The target is a bacterial antitoxin.

Target sequence: MMKHEEIYRATLAKWGEQAQYDQAVEECAELIAALKHFRREKIDAAAVISELADVTLMIGQLTYMFGPDEVEKAVAVKLSKLHNLLET

Starting minibinder sequence: GDEAKNAFWFYFFRVYYALKAGTMSEEDLEALLAEMKRLLEIFVPVRQGNPDADSQVGRDAVGWSDEVVDDTITVLQADILYIQVQLSRLRQ

Folding the sequences together gives this model.
Amino acid sequence: MMKHEEIYRATLAKWGEQAQYDQAVEECAELIAALKHFRREKIDAAAVISELADVTLMIGQLTYMFGPDEVEKAVAVKLSKLHNLLET
Amino acid sequence: GDEAKNAFWFYFFRVYYALKAGTMSEEDLEALLAEMKRLLEIFVPVRQGNPDADSQVGRDAVGWSDEVVDDTITVLQADILYIQVQLSRLRQ
């Protein structure tokens, strides 16, 4: 059982897949803009952390919807490649 | 120059803040979306070395570094996506 699975299941059941895709796009757009404004010192680290939390939850939501085992396998492959790159 | 760059990026910050407040009407969001798309059409040619000679915004941006122009395009694209999701929710 992945962390927060009950919340992700309930969220999906309540609002449906399309709402989750739309929310994920929105949260990613907010983080993108926040990072640019942070670099220009218009917002502080606390605001960036808030956006990071939103994106993290949406990544969890999408991972639940697409299959946490399949996402974990893909991450393991990418980490293996990164580990080998760091050793050269 | 630097003054025009700073003024324009302050405008971007005000747009970001207004969108985060979540209080814009559908009509106001549509107007902002059109403006963000218009600005994107100005800045993309600047990055390509072919600025619109009839645009003061485009002419002002010619002296900006590639990095600053790229960041401007990125923020415009992010704002457009944000507004489109907000409009979709209002229309459900």

However plausible they look, the structures and binding effects described here are computed predictions, and none has been measured.

## Trial 1: V68S

V68S, on binder helix 4, is predicted to bind far more weakly than the starting design, which serves as the baseline. V68 only grazes target R40, and the serine variant has no reliably modelled binding position. So marginal a contact hardly explains the loss; valine may instead support the binder's own packing.

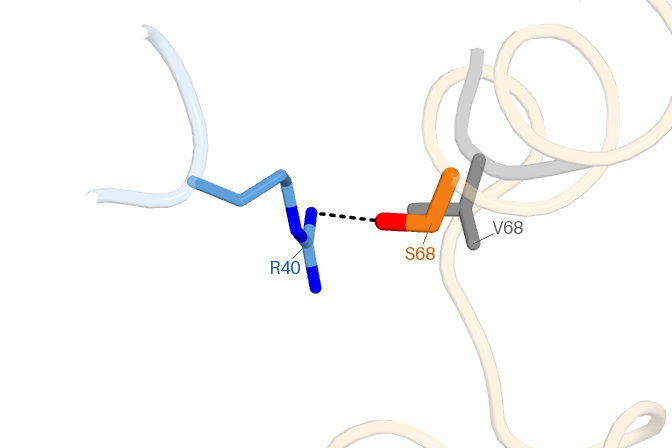
V68S beside target R40, with the old side chain in gray, the new one in orange and the target in blue. Here and below, any dashes link polar atoms that lie close in one sampled model; the description keeps to bonds found in a majority of the models.

## Trial 2: V85Y

Further along helix 4, V85Y is predicted to weaken binding. The valine rests against target D22, V25 and E26, whereas the tyrosine variant cannot be placed with confidence. A large ring probably does not fit where a short side chain meets the target helix.

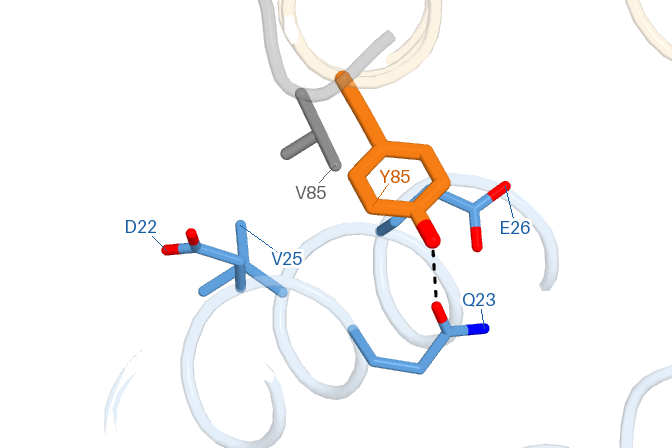
V85Y with target D22, Q23, V25 and E26.

## Trial 3: R89Y

With R89Y, near the end of helix 4, the design is predicted to bind worse. R89 makes a hydrogen bond to target Q23 and a salt bridge to target E26. The variant's contacts are uncertain, but neutral tyrosine cannot replace that charge pairing, which may account for the loss.

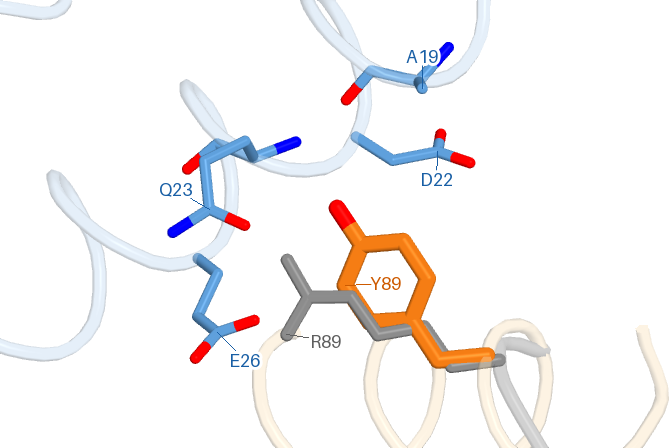
R89Y overlaid on the baseline pose, near target D22, Q23 and E26.

## Trial 4: V85H

The binder mutation V85H is predicted to weaken binding greatly. No dependable arrangement replaces the valine's fit against target D22, V25 and E26. Together with V85Y, this suggests that the site suits a compact nonpolar side chain better than a ring bearing polar atoms.

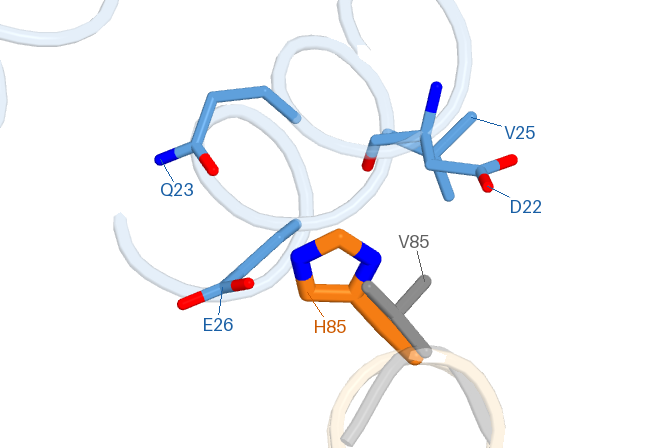
V85H superimposed on the baseline pose, with target D22, Q23, V25 and E26.

## Trial 5: D71Q

D71Q, on helix 4, is predicted to bind much worse. The aspartate lies against target K36 and forms a salt bridge with it, while the glutamine variant's placement is unresolved. Glutamine is polar but longer and uncharged, so the negative charge is likely what matters.

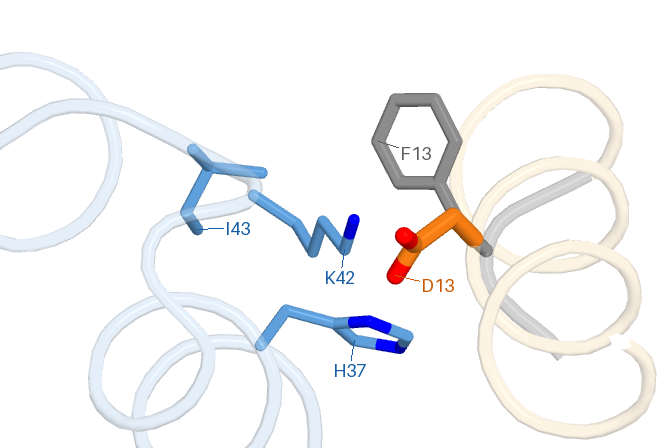
D71Q laid over the baseline pose, beside target K36 and R40.

## Trial 6: F13D

On binder helix 1, F13D is predicted to weaken binding.

Correction of order: F13D is trial 5 and D71Q is trial 6; both are compared with the same starting baseline. F13 lies against target H37 and K42, and the aspartate variant yields no trustworthy complex. An acid might seem a good partner for lysine, but nonpolar contact with the histidine ring and lysine stem appears more valuable.

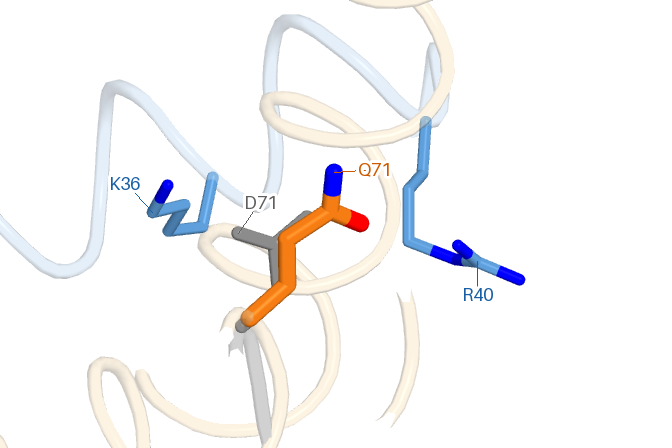
D71Q on the baseline pose with target K36 and R40, following the close-up of F13D with target H37, K42 and I43.

## Trial 7: Y82I

Y82I, on helix 4, is predicted to bind far more tightly and is carried into the baseline. Tyrosine contacts target E26 and E30 and hydrogen-bonds to E30. Isoleucine gives up that bond, still touches both glutamates and adds target A29.

Elsewhere, binder Y16 gains a hydrogen bond to target E51, binder Y17 meets target I43, and binder E67 meets target R39, although binder A78 leaves target I32. The spread of these changes suggests that the smaller side chain lets both binder helices seat better.

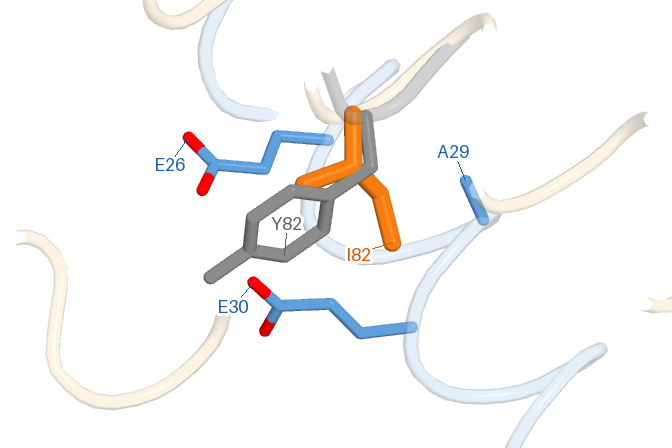
Y82I with target E26, A29 and E30.

## Trial 8: F13L

F13L is predicted to strengthen binding, and it joins Y82I in the baseline. With I82 present, binder F13 contacts target K42 and I43; leucine contacts H37 and K42 instead. It stays hydrophobic, and its smaller, branched shape may fit better where the target helix gives way to a loop.

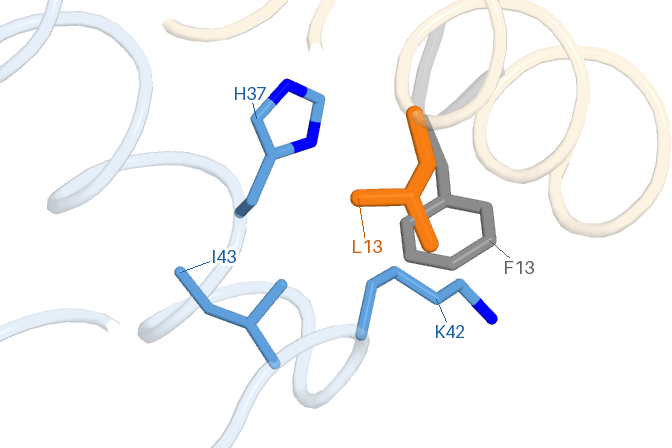
F13L with target H37, K42 and I43.

## Trial 9: F12L

Predicted binding is about the same with the neighbouring mutation F12L, which is not kept. Either side chain merely brushes target H37, consistent with a position at the edge of the interface.

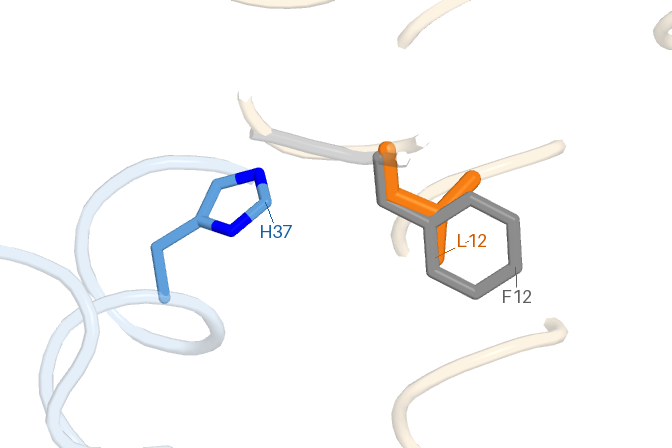
F12L beside target H37.

## Trial 10: L13W

The L13W variant is predicted to bind more weakly than the baseline. Tryptophan keeps contact with target K42 and hydrogen-bonds to its backbone, but loses target H37, and binder Y16 parts from target E30. The new bond apparently does not make up for the poorer fit of a bulky ring.

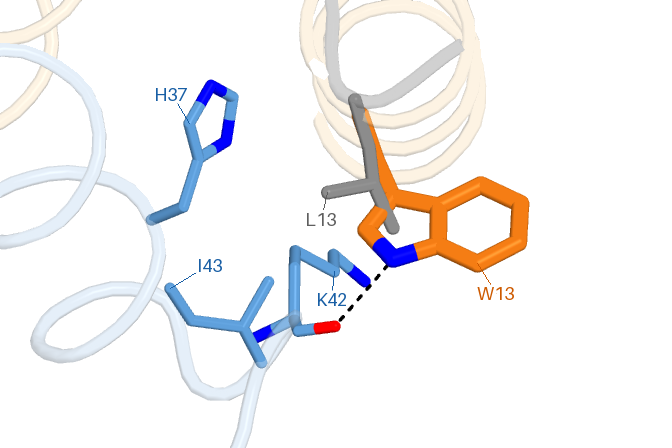
L13W with target H37, K42 and I43.

## Trial 11: V68T

V68T is predicted to bind worse. Threonine, like valine, hardly reaches target R40. However, binder E67 and D71 lose their salt bridges to R40 and binder Y16 loses target E30, while binder K20 gains a salt bridge to target D54. Since serine also fares poorly, a nonpolar residue here may help position the nearby acids.

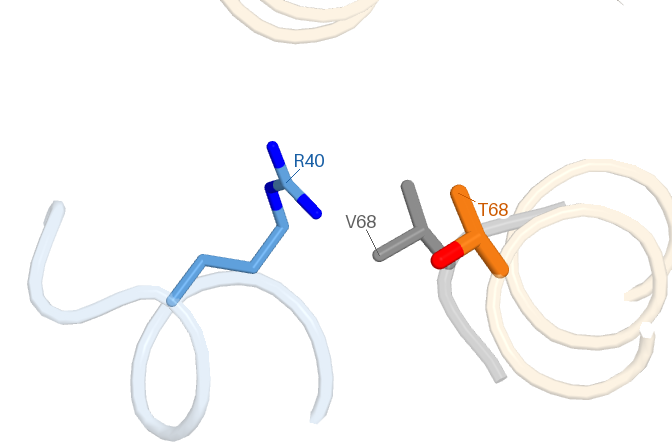
V68T beside target R40.

## Trial 12: L13E

L13E is predicted to weaken binding sharply. Glutamate touches target K42 without forming a salt bridge and gives up target H37. Binder Y16 again loses target E30, and binder K20 pairs with target D54. As with aspartate, a charge seems a poor substitute for hydrophobic packing at this position.

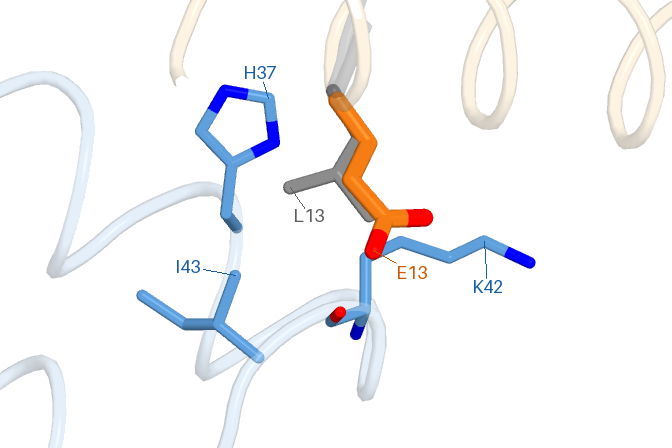
L13E with target H37, K42 and I43.

## Trial 13: N6D

N6D, early in helix 1, leaves predicted binding essentially unchanged and is not retained. Both residues only skim target K42, so the added charge finds no salt bridge. Binder L81 gains contact with target V25 and A29, without evident benefit.

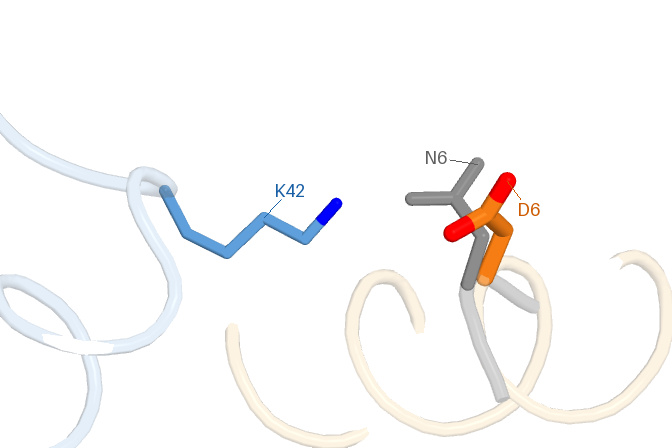
N6D beside target K42.

## Trial 14: W9Y

With W9Y, on helix 1, the design is predicted to bind far worse. Tryptophan spans target K36, H37 and R40, whereas tyrosine reaches R40 and K42. The salt bridge from binder E67 to target R40 also disappears, as does the contact of binder Y16 with target E30. The smaller ring probably cannot cover the same stretch of target helix.

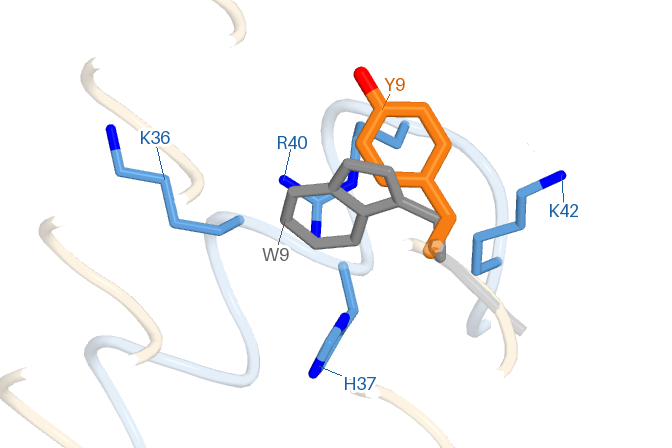
W9Y with target K36, H37, R40 and K42.

## Trial 15: A78L

A78L, in the middle of helix 4, is predicted to bind more weakly. Alanine touches target A29, and leucine extends to I32 and A33 as well. Binder K20 and L81 gain target D54 and V25, respectively, but binder I82 loses target E30 and binder V85 loses target V25 and E26. The extra bulk may push the later turns of the helix out of position.

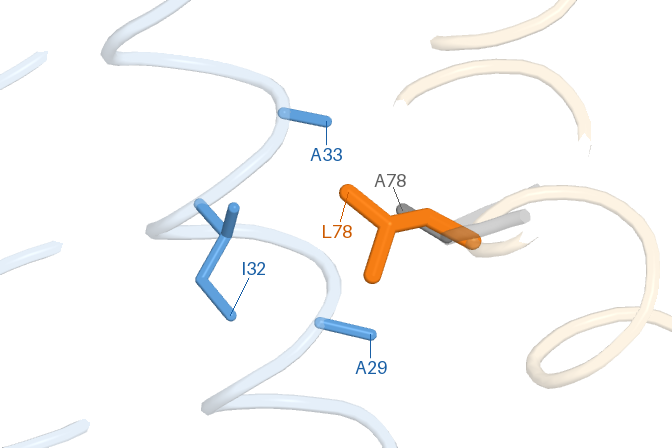
A78L with target A29, I32 and A33.

## Trial 16: Y17E

The helix 1 mutation Y17E is predicted to bind about as well as the baseline and is not adopted. Tyrosine leans on target I43, while glutamate has no lasting target contact; binder L81 meanwhile gains target A29. The contact with I43 appears dispensable.

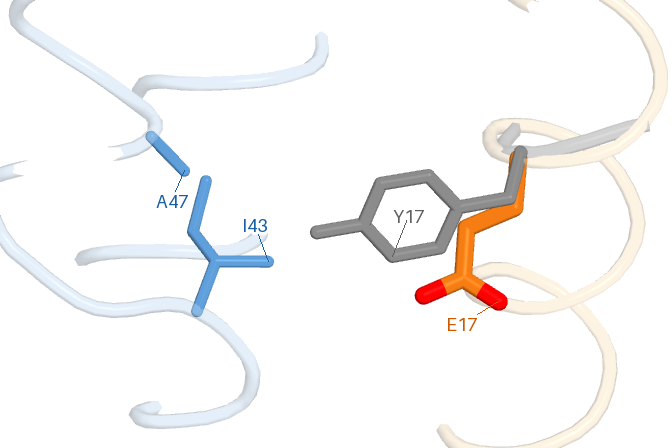
Y17E with target I43 and A47.

## Trial 17: E67R

Reversing a charge on helix 4 with E67R is predicted to weaken binding. Glutamate forms salt bridges with target R39 and R40. Arginine still lies against R39 but brings like charges together, and binder Y16 loses target E30. Trading attraction for repulsion is the likely cause.

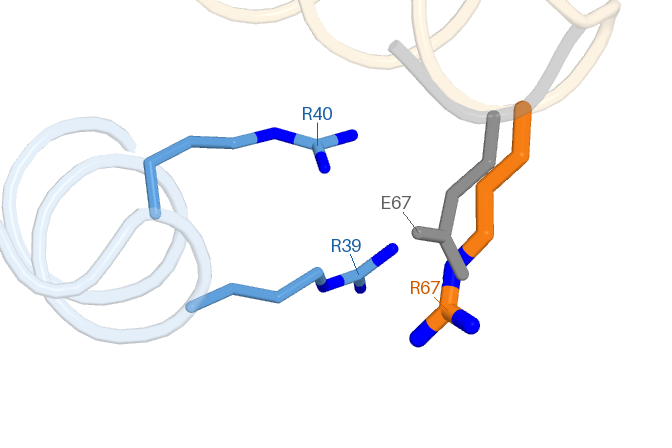
E67R with target R39 and R40.

## The final design

The best design of the series carries Y82I and F13L and is predicted to bind far more tightly than the start.

Final sequence: GDEAKNAFWFYFLRVYYALKAGTMSEEDLEALLAEMKRLLEIFVPVRQGNPDADSQVGRDAVGWSDEVVDDTITVLQADILIIQVQLSRLRQ

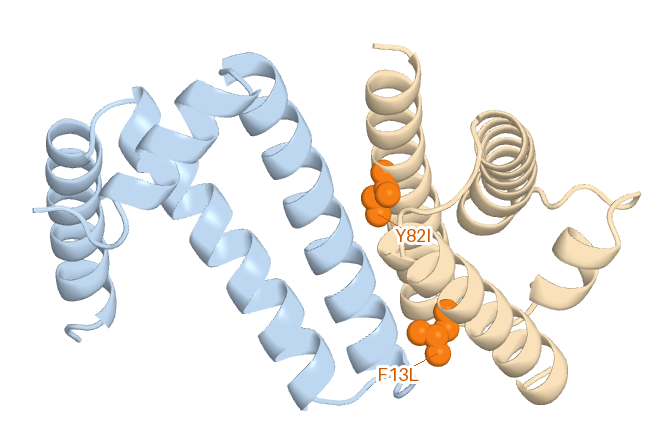
The final complex, with the target in pale blue, the binder in pale orange and the side chains from F13L and Y82I as orange spheres.

On binder helix 1, the predictions favor a broad tryptophan at position 9 across target K36, H37 and R40, and a medium-sized hydrophobic leucine at 13. Binder Y16 and K20 both engage target E30 and E51, though neither is varied here. Positions 6, 12 and 17 tolerate the substitutions tried.

On helix 4, they favor complementary charges: acids at 67 and 71 facing the target's basic K36, R39 and R40, and arginine at 89 facing target E26. Modest nonpolar side chains complete the fit, with valine at 68 and 85, alanine at 78 and isoleucine at 82.

The predictions argue against extra bulk at binder positions 78, 82 and 85, acids or tryptophan at 13, a smaller ring at 9, hydroxyl side chains at 68, and removing or reversing the paired charges. An extra hydrogen bond or local contact is not expected to help if it unsettles the fit of the helices as a whole.